# Fitting a nanobody to a response regulatory domain

A protein surface that mixes hydrocarbon side chains with polar groups and exposed backbone poses a double problem: a binder has to cover the greasy parts closely without stranding the polar ones away from water. The target here, a response regulatory domain-containing protein from the Parcubacteria group, presents such a surface across its helices, strands and loops.

Target sequence: MYKVLFVDDHKPFLEMYSLKFSQSGFETAVCQDSSKVLELARQTRPDIIFLDLVMGKHDGIEVLKQLKSTLETKWIPVVMFSNIDNAADRDLCIKNGASHYLVKIRFTPTELAEYARKVLTLM

Starting nanobody sequence: QVQLVESGGGLVQAGDSLRLSCAASGRTTPLFAMGWFRQAPGKERERVASIELVEGTTDYADSVKGRFTISRDNAKRTLYLQMNTLKPEDTAVYYCAAGSLGYPYYWGQGTQVTVSS

The two are predicted to dock like this:
Amino acid sequence: MYKVLFVDDHKPFLEMYSLKFSQSGFETAVCQDSSKVLELARQTRPDIIFLDLVMGKHDGIEVLKQLKSTLETKWIPVVMFSNIDNAADRDLCIKNGASHYLVKIRFTPTELAEYARKVLTLM
Amino acid sequence: QVQLVESGGGLVQAGDSLRLSCAASGRTTPLFAMGWFRQAPGKERERVASIELVEGTTDYADSVKGRFTISRDNAKRTLYLQMNTLKPEDTAVYYCAAGSLGYPYYWGQGTQVTVSS
């Protein structure tokens, strides 16, 4: 059973995606507080992290940098999942170690679960 | 770990076609992109073509656009590079690579392509 960590400061979003992923056979963890992401990633050891770019006090890029600079977490794939759809933010995230950058309006919860399954089982 | 093994290189004449194959094997971390790189003697390794593995978006170096086509067969776990209208300038060792969109983590050993005039 694959484990997914969702990081987003919007509680209804976390509840919606967590429910759908659990129904799709994933073990899910959620994190609303950007300051706690590193510790939660260490504890839960997710197979993939979906990370929002825009979160309250801190930009998701800082969380991404922290995960990629920490030995225990740097190998966990981080996929940015954001409402922001511009090349500059995408390129910056990729440069800082994001595995991909996905735009929220292009995905339903079902479609993201299918994406995650394909990525985790593909090759 | 992922192992990448290229095949299909060889000696051909200008104007000919070749198809390179890259077989992927081994236990994986998730892969998000694969691609082909090449290195001519005395030159730096350069990206030739890449493909995003879920959505299928492709990107090509300007020097090969319209002549080369990257593709994959998920059932066979194989990446392909169809190289048409080959030129002497295409002579290089071609490497298969895999990883994230901006950063390959895994490299094959390479296959030589030599194009004579």

All structures and binding outcomes described here are computed predictions, not measurements. Residues are numbered sequentially along each chain, without an antibody numbering scheme, and CDR1, CDR2 and CDR3 are the nanobody's variable loops. Each round makes substitutions in the parent, the best nanobody so far, and is judged against it. The starting design has no reliably predicted position on the target.

Round 1. Binding-wise, the Leu101Tyr variant, altered in CDR3, is predicted to be essentially unchanged. A branched hydrocarbon gives way to a larger aromatic ring with a hydroxyl, but neither version is placed on the target firmly enough to assign contacts. The substitution is not kept.

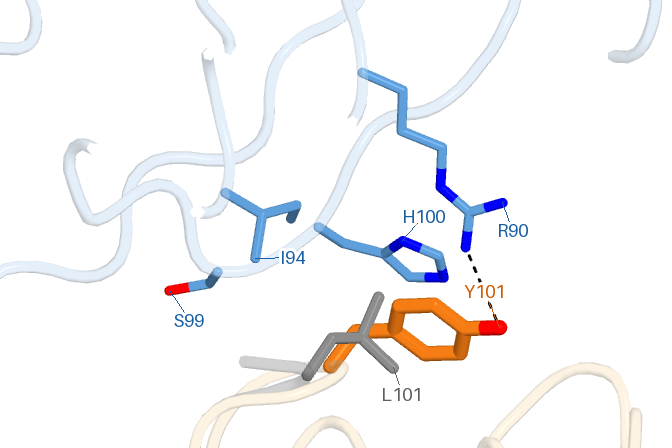
Leu101Tyr with target Arg90, Ile94, Ser99 and His100, showing the old side chain in gray, the new one in orange and target residues in blue. In every panel, a dashed line is a polar contact in that particular model; only those that persist from model to model count as bonds in the text.

Round 2. In this binder, Ser100Leu + Leu101Gln + Gly102Glu reduces predicted binding. The set shifts a hydrophobic side chain one place along CDR3 and replaces a flexible glycine with an acid. With no dependable complex before or after, the loss cannot be traced to any one change, and the parent stays.

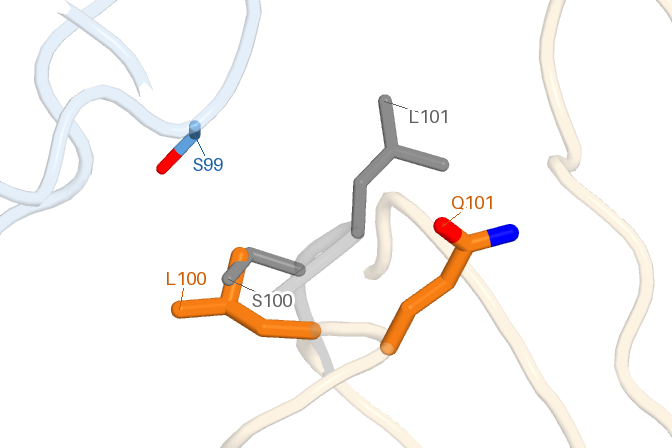
Ser100Leu and Leu101Gln with target Ser99, the old binder laid onto the new pose.

Round 3. For the Phe32Leu + Val54Tyr variant, predicted affinity for the target falls relative to the parent. CDR1 loses an aromatic ring at position 32 while CDR2 gains one at position 54. The binding geometry remains uncertain, so contacts cannot explain the result, and both substitutions are dropped.

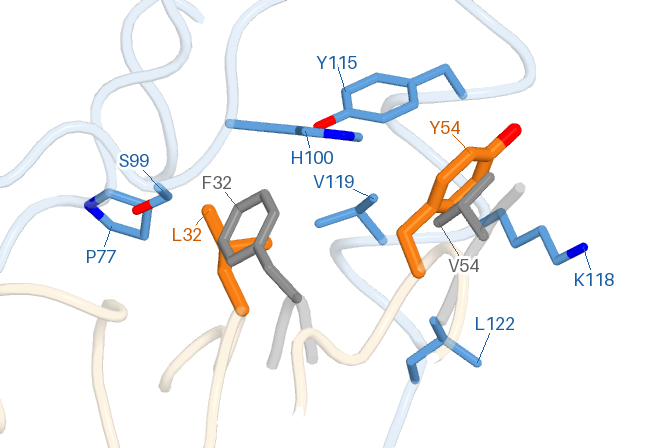
Phe32Leu + Val54Tyr with target residues including Pro77, Tyr115, Lys118 and Val119.

Round 4. In terms of binding, the Phe32Tyr variant is predicted to be impaired. The only addition is a hydroxyl on the CDR1 ring. Burying such a group without a hydrogen-bond partner is costly, which is a possible reason, although neither structure is trustworthy enough to show it. The parent keeps Phe32.

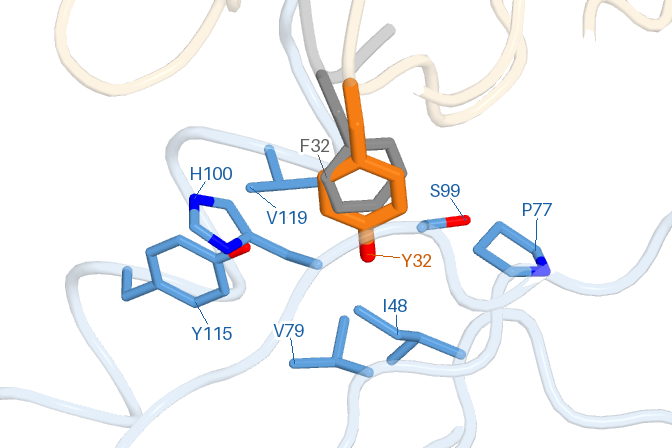
Phe32Tyr with target residues including Ile48, Pro77, Val79, Tyr115 and Val119.

Round 5. Ser100Tyr, in CDR3, weakens the modelled binding of this nanobody. Both side chains carry a hydroxyl, but tyrosine holds it at the end of a bulky ring. The position may have little room to spare, an inference made without reliable contacts. Serine stays.

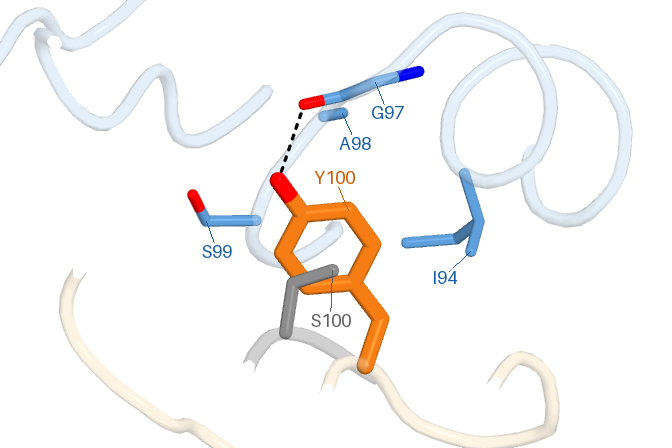
Ser100Tyr with target Ile94, Gly97, Ala98 and Ser99.

Round 6. With Phe32Met + Leu53Tyr, computed affinity drops below that of the parent. Methionine keeps CDR1 position 32 hydrophobic but trades a flat, rigid ring for a flexible chain, while tyrosine enlarges CDR2 position 53. No clear docking arrangement emerges, the two effects cannot be separated, and the pair is discarded.

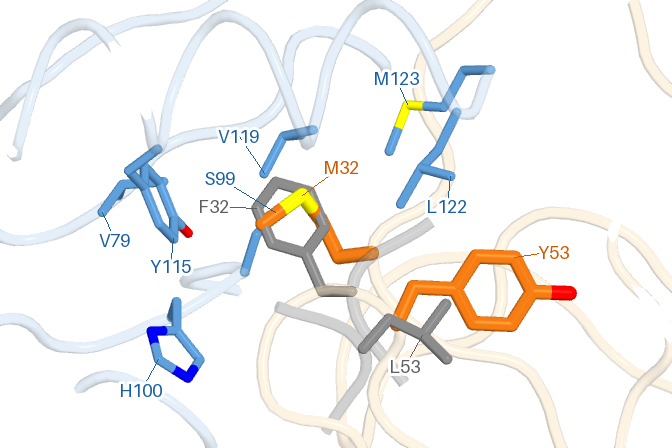
Phe32Met + Leu53Tyr with target residues including Val79, Tyr115, Val119 and Met123.

Round 7. Binding-wise, the Leu101Phe + Gly102Asp variant is expected to be impaired. Where these CDR3 residues meet the target is unresolved. Because position 101 tolerates a ring in round 1, suspicion leans toward the aspartate, which adds charge and restricts the backbone, but this round does not isolate it. Neither change is kept.

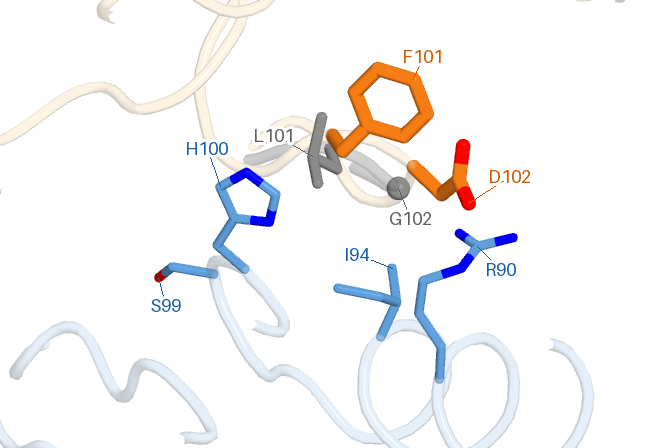
Leu101Phe + Gly102Asp with target Arg90, Ile94, Ser99 and His100.

Round 8. In this binder, Thr28Arg + Pro30Asn lowers predicted binding. CDR1 acquires a long, positively charged side chain and loses a proline, whose ring both stiffens a loop and offers a small hydrophobic surface. Either change could matter, and the uncertain structures cannot decide between them. The parent stands.

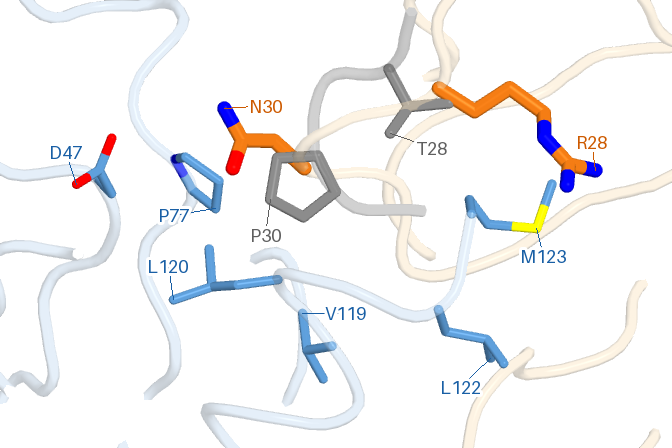
Thr28Arg + Pro30Asn with target residues including Asp47, Pro77, Val119 and Leu120.

Round 9. For the Pro30Ser + Ser100Asn variant, modelled affinity falls relative to the parent. Again there are no dependable contacts to compare. Removing the CDR1 proline and enlarging the CDR3 serine each echo an earlier setback, so either may contribute, and both original residues stay.

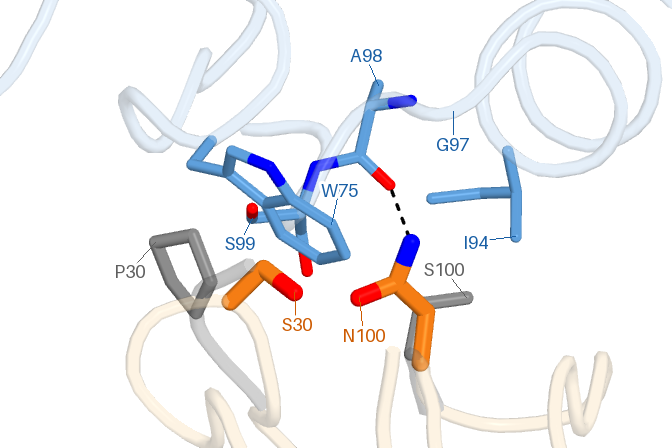
Pro30Ser + Ser100Asn with target residues including Trp75, Ile94 and Ser99, the old binder laid onto the new pose.

Round 10. The Phe32Leu variant has impaired binding in the prediction. This separates one half of round 3 and shows that it is unfavorable by itself. Leucine is hydrophobic too, so CDR1 may need the size or flatness of phenylalanine here, though the nanobody's placement is still unsettled. Phe32 is retained.

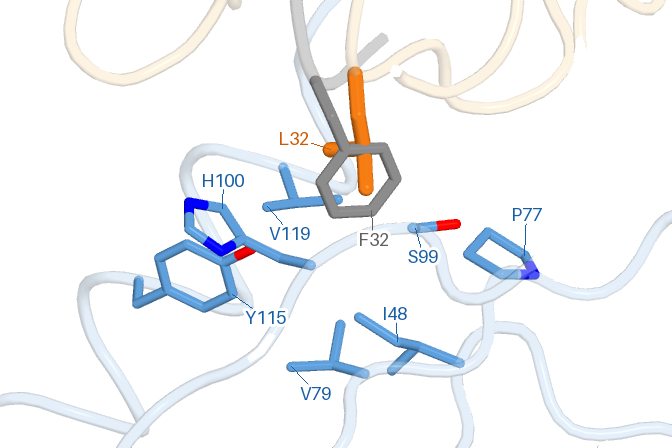
Phe32Leu with target residues including Ile48, Pro77, Val79, Tyr115 and Val119.

Round 11. Gly102Val, in CDR3, reduces this nanobody's computed binding. Glycine can adopt backbone angles that branched valine cannot, and it takes up the least space of any residue. Either property might be useful here, but there is no credible complex to check against. Glycine stays.

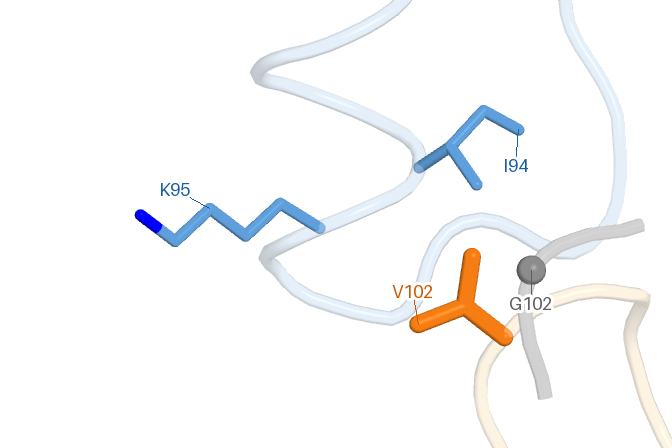
Gly102Val with target Ile94 and Lys95.

Round 12. With Phe32Val + Glu55Asp + Ser100Lys, expected affinity declines from that of the parent. The set shrinks the CDR1 hydrophobe, shortens a CDR2 acid and puts a long cation into CDR3. Contacts remain undefined. The result agrees with earlier losses at positions 32 and 100 and says little about position 55, and nothing is carried forward.

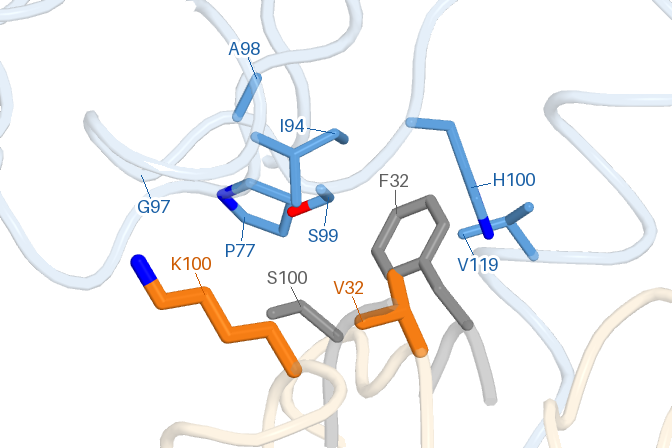
Phe32Val and Ser100Lys with target residues including Pro77, Ile94, Ser99 and Val119.

Round 13. Binding-wise, the Glu52Asp variant is predicted to be about the same as the parent. This CDR2 side chain loses a methylene group but keeps its negative charge, and the nanobody still finds no definite seat on the target. Shortening the acid seems to matter little, and the parent is retained.

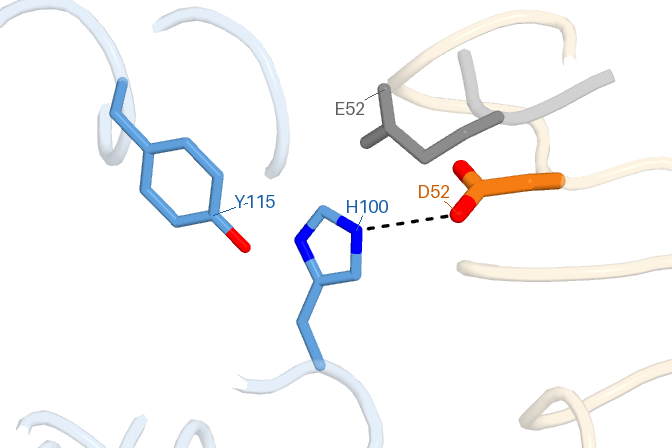
Glu52Asp with target His100 and Tyr115.

Round 14. In this binder, Glu52Arg + Tyr103Asn greatly boosts predicted binding. The parent has no assignable contacts, whereas the variant settles into a defined position. Arg52 in CDR2 just grazes target His100, and Asn103 in CDR3 hydrogen-bonds to the backbone of target Ile94, a job that suits a small amide. These contacts seem modest for so large a gain, so removing the acid or the bulky ring may also help the loops to seat. Neither substitution can be credited alone, and both enter the new parent.

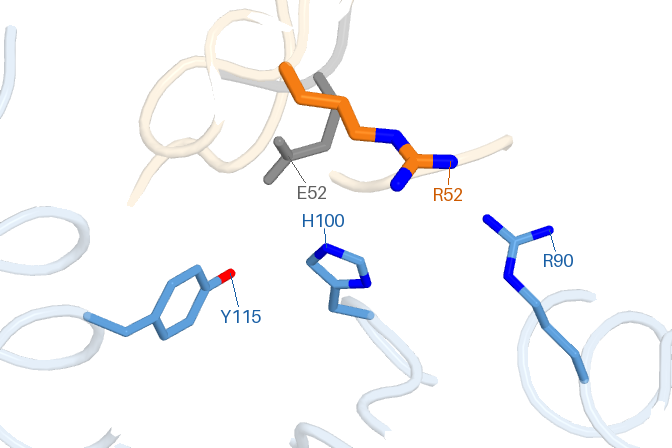
Glu52Arg with target Arg90, His100 and Tyr115.

Round 15. For the Thr57Asp + Pro104Phe + Tyr105Thr variant, predicted affinity rises relative to the parent. Position 57 in CDR2 and position 104 in CDR3 make no lasting contact with the target before or after, and Thr105 gives up the faint contact of Tyr105 with target Ser99. Binder Leu101 also loses its backbone-to-backbone hydrogen bond with target Ser99 and no longer rests against target His100. The contacts therefore do not explain the gain, which might come from a reshaped CDR3. All three substitutions are carried forward.

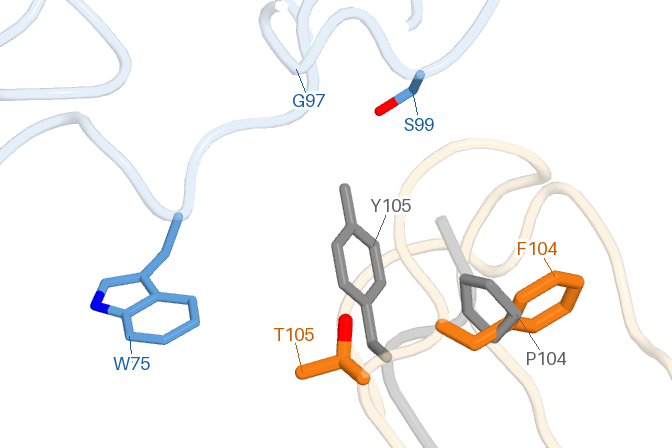
Pro104Phe and Tyr105Thr with target Trp75, Gly97 and Ser99.

Round 16. In terms of binding, the Tyr106Asp variant is predicted to be improved. Neither the ring nor the small acid at this CDR3 position steadily touches the target. The new contacts appear in CDR1, where binder Arg27 now lies against target Thr121 and hydrogen-bonds to the backbone of target Thr121 and Leu122. Arginine is well suited to donating hydrogen bonds to backbone carbonyls, and the substitution presumably helps indirectly by changing how it is positioned. This variant becomes the parent.

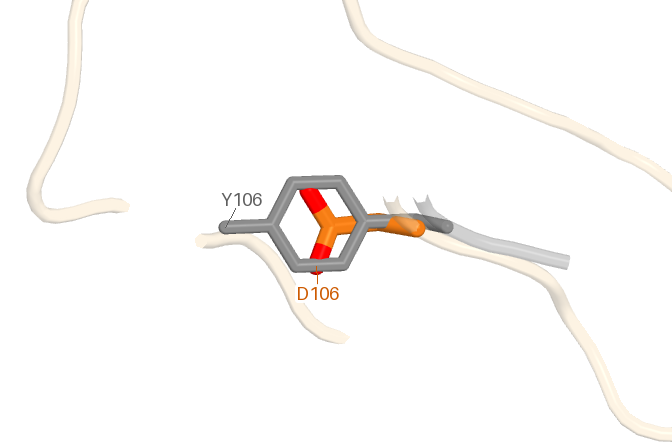
Tyr106Asp, with no target residue close enough to be drawn.

Round 17. In this binder, Phe32Lys + Arg52Tyr + Ser100Pro sharply reduces predicted binding. In the parent, Phe32 of CDR1 nestles among target Pro77, Val79, Ser99, Tyr115 and Val119, Arg52 of CDR2 leans on target His100, and Ser100 of CDR3 sits against target Ser99. The variant no longer docks in any convincing way. A charged lysine would plausibly fit badly in the mostly nonpolar surroundings of Phe32, but losing the arginine or constraining CDR3 with proline could also contribute. The set is discarded.

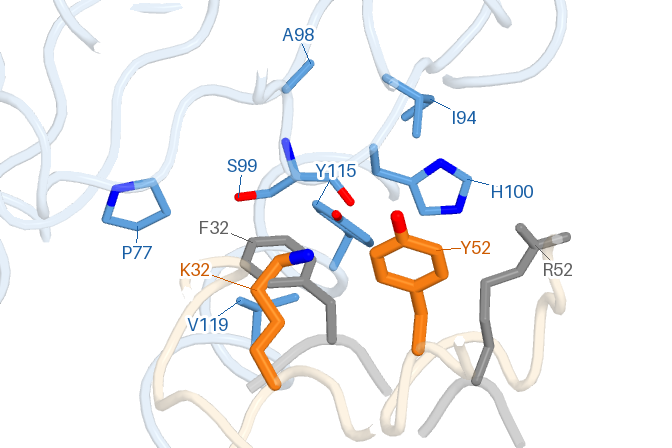
Phe32Lys and Arg52Tyr with target residues including Pro77, Ser99, His100, Tyr115 and Val119.

The best design overall is the one from round 16, carrying Glu52Arg + Thr57Asp + Tyr103Asn + Pro104Phe + Tyr105Thr + Tyr106Asp. It is predicted to bind far better than the starting nanobody, and its interface is modelled with confidence.

Final nanobody sequence: QVQLVESGGGLVQAGDSLRLSCAASGRTTPLFAMGWFRQAPGKERERVASIRLVEGDTDYADSVKGRFTISRDNAKRTLYLQMNTLKPEDTAVYYCAAGSLGNFTDWGQGTQVTVSS

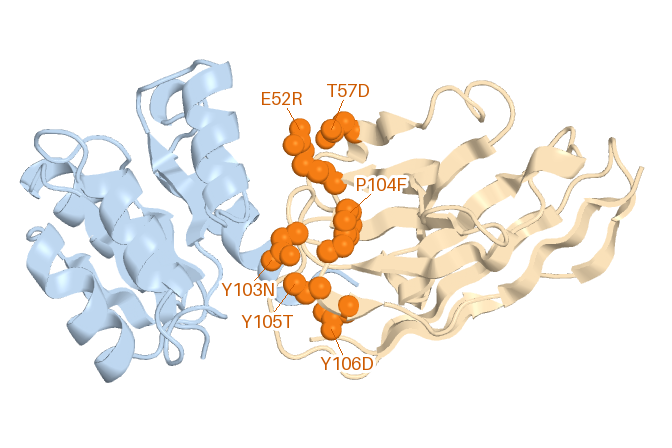
The whole final complex, with the target in pale blue, the binder in pale orange and side chains that differ from the start as orange spheres.

Against this target, the predictions favor a hydrophobic center supplied by CDR1. Binder Phe32 covers the patch around target Pro77, Val79, Tyr115 and Val119, helped by binder Pro30 against target Pro77, Val119 and Leu120. Hydrogen bonds accompany this packing: binder Leu31 pairs backbone to backbone with target Val119, and the long donor side chain of binder Arg27 engages the target backbone from Val119 to Leu122. At the end of the target chain, Met123 meets binder Met34, Leu53 and framework Arg77, which also hydrogen-bonds to its backbone, while target Leu122 meets framework Asn74.

In CDR2, the favored design sets nonpolar Val54 against target Tyr115, Lys118 and Val119, and addresses target His100 with packing from Arg52 and a hydrogen bond from Glu55. Most of these roles are read from the final model and are not tested by single substitutions. CDR3 keeps little direct contact beyond Ser100 on target Ser99, and even the Asn103 hydrogen bond is not among the final contacts. Yet every gain includes replacing a CDR3 tyrosine with a smaller polar residue, so positions outside the interface deserve attention.

The predictions argue against replacing binder Phe32, even with tyrosine or leucine, and against enlarging Ser100 or Gly102. Less certainly, because the evidence comes from combined substitutions, they also disfavor losing Pro30 or leaving an acid at position 52.